# A minibinder against Deinococcus NusB

The binder covers a largely hydrophobic, helical surface on the C-terminal half of NusB, a transcription antitermination factor from Deinococcus. Leucines, valines and alanines make up much of this patch, with loop backbone and basic side chains along its edges.

Target sequence: MTDAPRRPQRPRPSGDRPGPFNPARELAVRVLLRVLDADAFAAPTLDAALQQAHLPTRDAGLATHIVYGTLRHAPSLTRSLNALLTGDTHPKTRTLLMAGAFEKLFLGTPPHAVASEYVNLARGARLAPRAS

Starting binder, 69 residues: MSSEEEEIHIKILLKVILAVLSSDESKEVKKKQIKKAIKQYEKLVKKYPNKEYEKQLEVQKKFLKKLEQ

This is the structural model for those sequences.
Amino acid sequence: MTDAPRRPQRPRPSGDRPGPFNPARELAVRVLLRVLDADAFAAPTLDAALQQAHLPTRDAGLATHIVYGTLRHAPSLTRSLNALLTGDTHPKTRTLLMAGAFEKLFLGTPPHAVASEYVNLARGARLAPRAS
Amino acid sequence: MSSEEEEIHIKILLKVILAVLSSDESKEVKKKQIKKAIKQYEKLVKKYPNKEYEKQLEVQKKFLKKLEQ
């Protein structure tokens, strides 16, 4: 009972959720993009997004954890990313990389799963860039 | 810009960043992942000529040189 579970299978709900889209991560990245790129306030932006999304409690908790965890660690994550990114990296790209790095480093999600999930989010049109 | 182009770009960056940030990975594994990313970026720039991708490629090369020191 004390061992960390290692499951090769993704914990998909048994429902017929459309697409491979993870709604908790998608919501977290949308909020983070507005906070990091548009100077929105984290708490009201996250609260409004959660009220509209009607996520199950577990998914709402994950989204909350990613948003605040990424923001809490933003200075160190930014330093790490700046060694590997150009200074004019697109805000959508930078935000996806920040959230993915947080999840890998602090939630222990395997790197291949993080890459799969966040590339899938980049595919979605819902992460509209701020202005232009 | 096509979604395929953007998807490839982000995928390369994610894999490099996640490999470099892995505390459990040796310096040699990190070098291997960056070299792989450089080759993938060279293909991306050839298929989708873009100054931003060229700049990003140069950043990856500089980071690799730091690891080789």

The binder's helix 1 lies across target Leu97, Val114 and Val119, while its helix 3 meets the stretch from target Ala83 to Thr86. All structures and binding outcomes here are computed predictions, not measurements. Each round mutates the working design, the best so far, and is compared with it.

## Round 1: Met1Asn

Carrying Met1Asn, the binder is predicted to bind about as well as before. Neither methionine nor asparagine holds a steady target contact from this terminal position. A salt bridge from binder Glu6 to target Lys92 disappears at no evident cost. The starting sequence remains the working design.

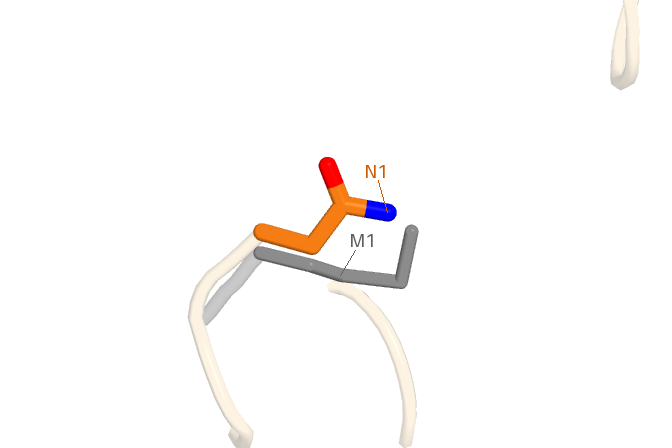
Met1Asn, with no target residue near enough to draw; close-ups show the old side chain in gray, the new one in orange and target residues in blue. In every panel, a dashed line is a polar contact in that particular model; the text goes by what most predictions agree on, which may be fewer bonds.

## Round 2: Val59Lys + Phe63Ile

Following Val59Lys + Phe63Ile, predicted binding is essentially unaltered. On helix 3, Lys59 keeps the valine's packing against target Leu84 and Leu85 and adds hydrogen bonds to the backbone of Asn82 and Leu85. Ile63 still meets target Leu84 but lacks the phenylalanine's contact with Ala83. Gain and loss may cancel, or both may be minor. Neither mutation is kept.

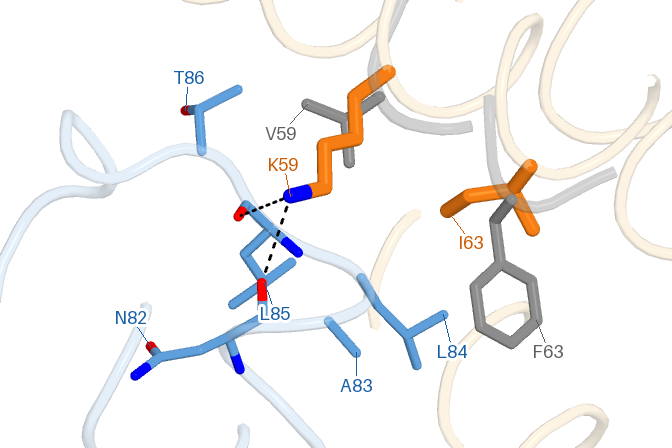
Val59Lys + Phe63Ile beside target residues Asn82 to Thr86.

## Round 3: Leu13Val

Leu13Val likely makes a much looser binder. Leu13, on helix 1, spans target Leu85 and Leu97, whereas the shorter valine reaches only Leu97. The probable cause is a gap left between hydrophobic surfaces, which a new contact from binder Leu21 to target Ala101 does not offset. Leu13 stays.

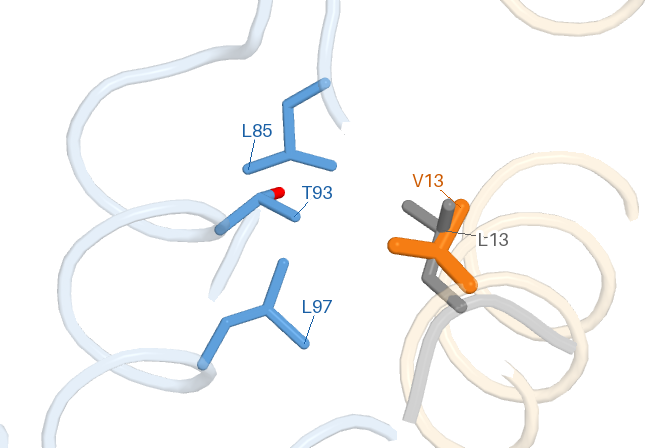
Leu13Val with target Leu85, Thr93 and Leu97.

## Round 4: Ser2Ile

Ser2Ile, in the binder's N-terminal loop, favors binding in the prediction. Serine has no lasting contact, but isoleucine rests against target Ala122 and Arg123, plausibly extending the nonpolar interface along the arginine's aliphatic stem. Binder Glu6 also switches its salt bridge from target Lys92 to Arg130, and binder Ile10 picks up target Pro129. This variant becomes the working design.

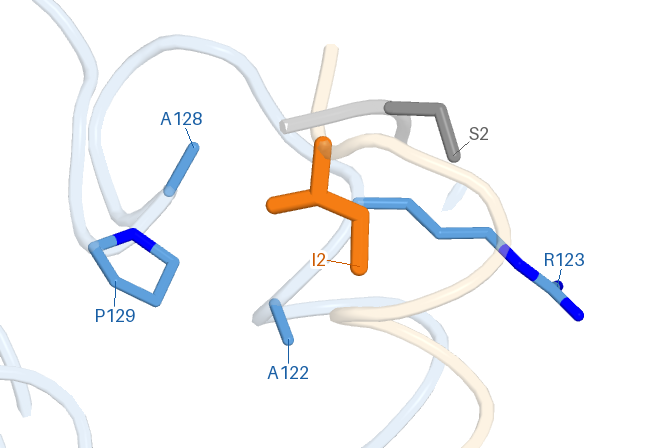
Ser2Ile, with the old binder laid onto the new pose, near target Ala122, Arg123, Ala128 and Pro129.

## Round 5: Leu14Tyr + Tyr48Met

With Leu14Tyr + Tyr48Met, predicted binding is severely impaired. In the working design, Leu14 sits among target Leu96, Leu97 and Tyr118, while Tyr48 lies in a binder loop with no regular target contact. The variant cannot be placed reliably, so its contacts are unknown. Burying a tyrosine hydroxyl could be costly, but losing Tyr48 could also disturb the binder's fold. Both mutations are dropped.

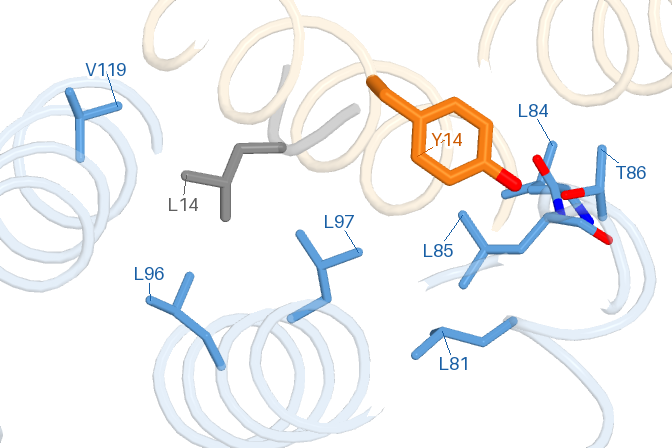
Leu14Tyr, with the variant laid onto the earlier design's pose, among target residues including Leu96, Leu97 and Val119.

## Round 6: Leu18Trp + Gln56Tyr

Following Leu18Trp + Gln56Tyr, modelled binding falls sharply. Leu18 on helix 1 fits against target Lys104, Pro111, Val114 and Ala115, and Gln56 on helix 3 hydrogen-bonds to the backbone of target Leu84 and Thr86. The prediction settles on no trustworthy arrangement for the variant. Tryptophan may crowd its site, and tyrosine cannot reproduce the glutamine amide, but the effects cannot be separated. The working design stands.

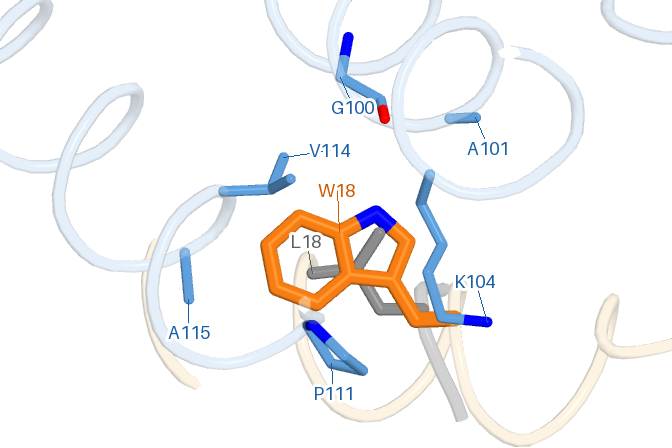
Leu18Trp with target Gly100, Ala101, Lys104, Pro111, Val114 and Ala115.

## Round 7: Asp24Glu + Glu52Lys

Asp24Glu + Glu52Lys likely gives a tighter binder. Loop position 24 stays clear of the target with either acid. On helix 3, Glu52 has a salt bridge to target Arg130, while Lys52 has no steady partner. Binder Glu6 also lets go of Arg130, and binder Ile10 trades target Pro129 for Thr93. These contacts do not readily explain the gain, and neither mutation can be credited alone. Both are carried forward.

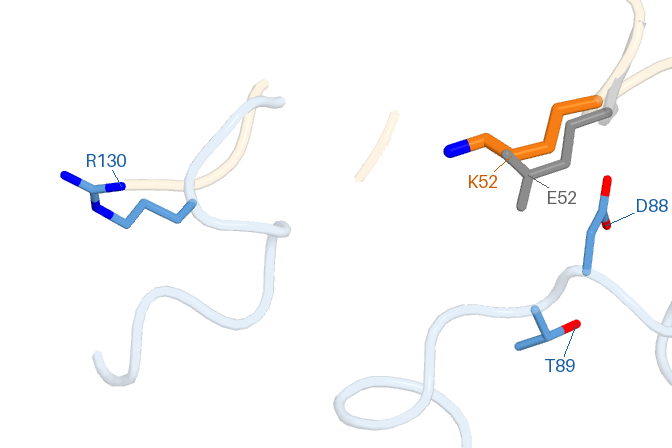
Glu52Lys near target Asp88, Thr89 and Arg130.

## Round 8: Glu6Arg + Phe63Tyr

Glu6Arg + Phe63Tyr is predicted to disfavor binding. Glu6 only grazes target Thr93, and the arginine instead lies against target Ala131. Tyr63 keeps the phenylalanine's contacts with target Ala83 and Leu84. Added positive charge near a basic edge, or a hydroxyl beside nonpolar residues, might be responsible, though the contacts show no clear cause. Neither is kept.

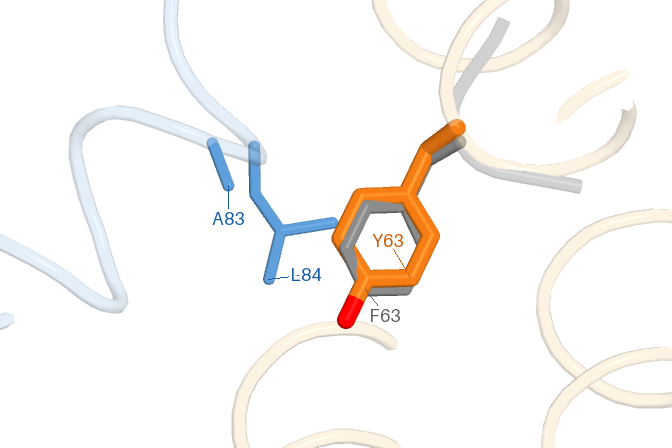
Phe63Tyr against target Ala83 and Leu84.

## Round 9: Ile10Leu + Leu14Phe

Carrying Ile10Leu + Leu14Phe, the binder improves in predicted binding. Position 10 moves from target Thr93 and Ala122 to Val119. Phe14 retains the leucine's contacts with target Leu97, Tyr118 and Val119 and extends to Leu96, Val114 and Ala115. Binder Ile17 gains target Leu84 and Leu85, and binder Val59 gains Leu85, while binder Val16 leaves Leu84.

The ring plausibly fills a broad hydrophobic hollow, without the hydroxyl that tyrosine brings in round 5. Its contribution is not isolated from that of Leu10, however. The pair enters the working design.

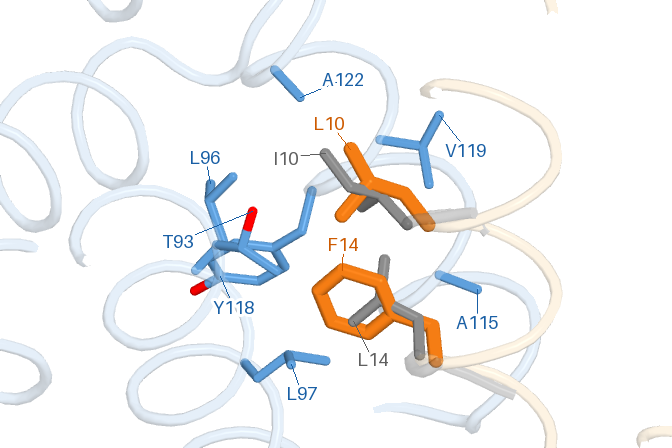
Ile10Leu + Leu14Phe among target Thr93, Leu96, Leu97, Ala115, Tyr118, Val119 and Ala122.

## Round 10: Met1Asn + Val59Phe

Following Met1Asn + Val59Phe, predicted binding is greatly reduced. Asn1, like the methionine, only brushes target Arg123, and it also skims Ser132. Phe59 meets the same target Leu84, Leu85 and Thr86 as valine. Binder Lys55 gains target Thr86, but binder Ile2 loses Arg123 and binder Ile17 loses Leu85, suggesting that helix 1 sits less snugly. The pair is discarded.

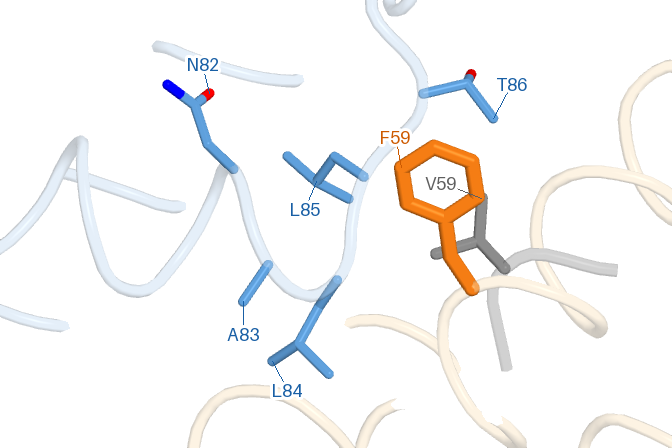
Val59Phe beside target residues Asn82 to Thr86.

## Round 11: Leu18Ala + Val59Ile

Leu18Ala + Val59Ile is expected to make the binder far looser. Ala18 still touches target Lys104 and Pro111 but falls short of Val114. Ile59 keeps the valine's partners, while binder Ile17 parts from target Leu84 and Leu85. An underfilled site at 18 is a reasonable suspect, although extra bulk at 59 may contribute. The working design is retained.

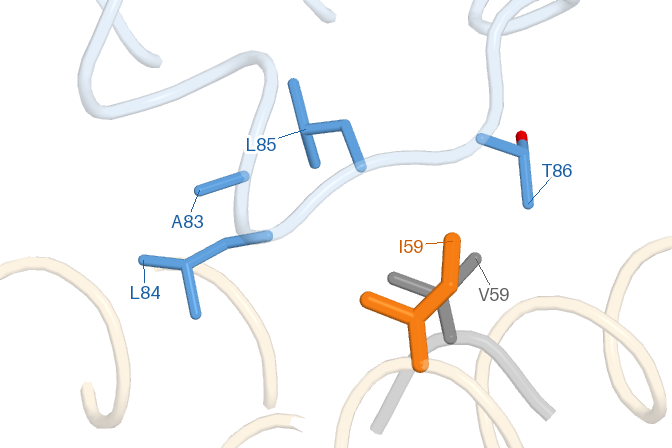
Val59Ile with target Ala83, Leu84, Leu85 and Thr86.

## Round 12: Leu13Lys

Leu13Lys, within the binding face of helix 1, disfavors modelled binding. Lysine's long chain still reaches target Leu85 and Leu97, but it brings a charge into nonpolar surroundings, and binder Val59 loses target Leu85 and Thr86. Together with the larger drop for valine in round 3, this suggests that position 13 needs both reach and hydrophobicity. Leucine remains.

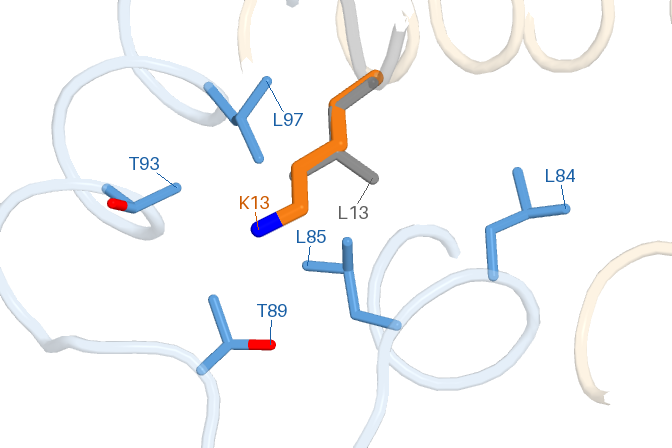
Leu13Lys among target Leu84, Leu85, Thr89, Thr93 and Leu97.

## Round 13: Met1Asn

Carrying Met1Asn, the binder is strongly impaired in predicted binding. Methionine makes only glancing contact with target Arg123, and asparagine with Arg123 and Gly124. Farther away, binder Val59 loses target Leu85 and Thr86, and binder Lys11 is no longer close to the like-charged Arg123.

Local contacts hardly explain so large a drop. The same mutation is neutral in round 1, so its effect appears to depend on the intervening changes, perhaps on Ile2 holding the terminus against the target. Met1 stays.

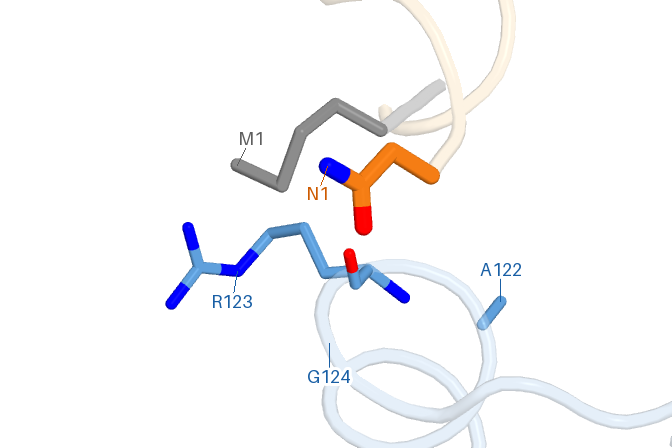
Met1Asn near target Ala122, Arg123 and Gly124.

## Round 14: Val59Phe

Following Val59Phe, computed binding is reduced. The ring contacts target Leu84, Leu85 and Thr86 just as valine does. Binder Val16 gains target Leu84, but binder Gln60 loses its hydrogen bond to that residue's backbone. A rigid ring may displace helix 3 where the flexible lysine of round 2 can be accommodated. Val59 is retained.

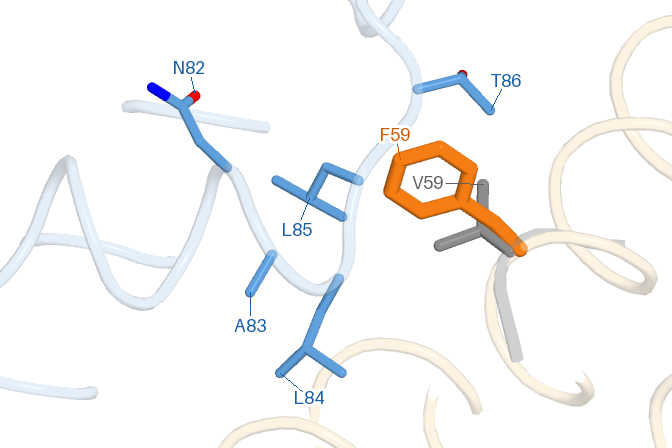
Val59Phe alongside target residues Asn82 to Thr86.

## Round 15: Leu13Lys + Val59Phe

Leu13Lys + Val59Phe likely loosens binding a great deal. Lys13 keeps the leucine's contacts with target Leu85 and Leu97. Phe59 extends to target Ala83, which binder Phe63 loses, and binder Gln56 gains a hydrogen bond to target Thr86. Each mutation is unfavorable alone and both border target Leu85, so their costs seem to accumulate despite the new contacts. Neither is adopted.

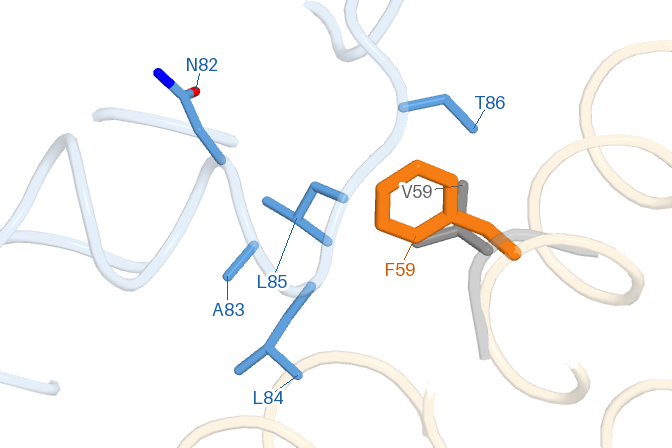
Val59Phe in the double mutant, with target residues Asn82 to Thr86.

## Round 16: Leu13Lys + Lys15Gly

Leu13Lys + Lys15Gly, both in helix 1, disfavors binding in the model. Lys13 again lies against target Leu85 and Leu97, and position 15 has no stable target contact before or after. Binder Gln56 exchanges its backbone hydrogen bonds to target Leu84 and Thr86 for another bond to Thr86, and binder Val59 loses Leu85. Glycine tends to weaken helices, but the decline resembles that of Leu13Lys alone. The working design is unchanged.

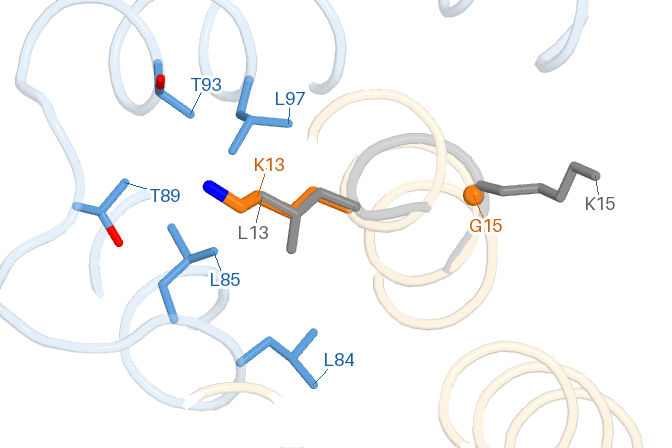
Leu13Lys + Lys15Gly with target Leu84, Leu85, Thr89, Thr93 and Leu97.

## Round 17: Met1Asn + Leu13Lys

With Met1Asn + Leu13Lys, predicted binding is heavily impaired. Asn1 skims target Ala125 as well as the methionine's neighbor Arg123, and Lys13 keeps the leucine's partners. Binder Val59 slips off target Leu85 and Thr86, as it does with either mutation alone. Met1Asn by itself gives a similarly large drop in round 13 and may account for much of this one. Both are set aside.

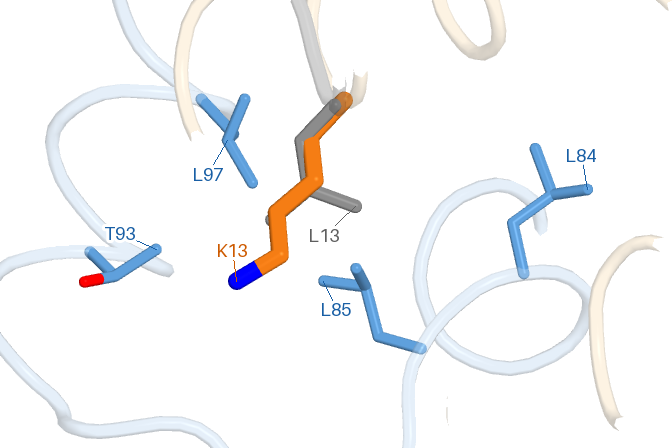
Leu13Lys in the double mutant, beside target Leu84, Leu85, Thr93 and Leu97.

## Round 18: Leu18Tyr + Gln56Ile

Following Leu18Tyr + Gln56Ile, expected binding drops steeply. Tyr18 adds target Gly100 and Ala101 to the leucine's contacts, but binder Phe14 loses target Val114, which may reflect crowding. Ile56 still rests on target Thr86, yet its side chain cannot form the glutamine's hydrogen bonds, and binder Val59 loses target Leu85 and Thr86. As in round 6, either position could be responsible. The pair is not kept.

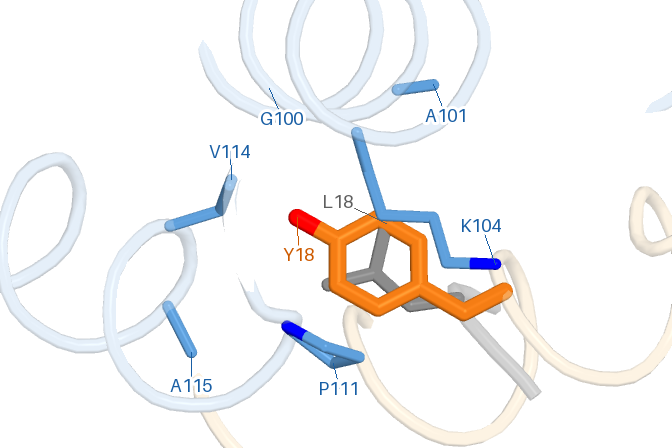
Leu18Tyr with target Gly100, Ala101, Lys104, Pro111, Val114 and Ala115.

## The resulting design

The best design is the one from round 9, carrying Ser2Ile + Ile10Leu + Leu14Phe + Asp24Glu + Glu52Lys. It is predicted to bind far better than the starting binder, and its interface is modelled with confidence.

Final sequence: MISEEEEIHLKILFKVILAVLSSEESKEVKKKQIKKAIKQYEKLVKKYPNKKYEKQLEVQKKFLKKLEQ

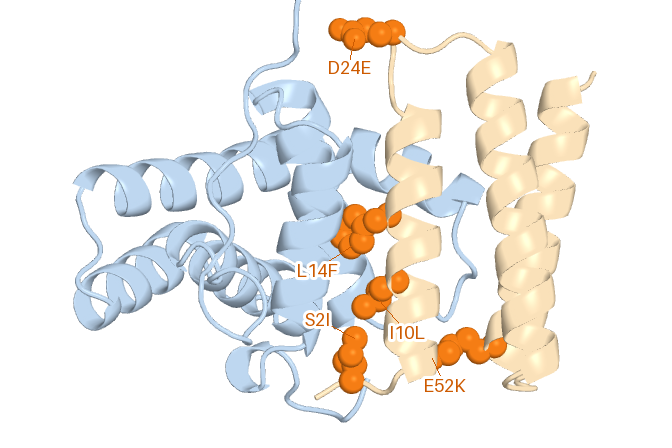
The whole final complex, with the target in pale blue, the binder in pale orange and the side chains that differ from the start as orange spheres.

## What this target wants

The predictions favor a continuous hydrophobic face on binder helix 1. Leu13 bridges target Leu85 and Leu97, and both a shorter and a charged replacement fare worse. Phe14, introduced together with Leu10, occupies the hollow around target Leu96, Ala115 and Tyr118. Leucine appears to suit position 18, by target Pro111 and Val114, although its smaller and larger replacements all come with a second mutation. Binder Ile17, Val20 and Leu21 complete the face and are never varied.

At the N-terminal edge, the predictions favor a nonpolar Ile2 against target Ala122 and Arg123, with methionine kept before it. Binder Glu7 supplies a salt bridge to Arg123. On helix 3, the favored arrangement has the amides of Gln56 and Gln60 bonding to target backbone, a compact Val59, and Phe63 over target Ala83 and Leu84. Glu24 and Lys52 help as a pair for reasons that remain unclear.

The changes to avoid, on these predictions, are valine or lysine at binder position 13, phenylalanine at 59, asparagine at 1 in the improved design, and the joint replacement of Leu18 and Gln56. Added contacts are a poor guide when they come at the expense of the existing fit around target Leu84 and Leu85.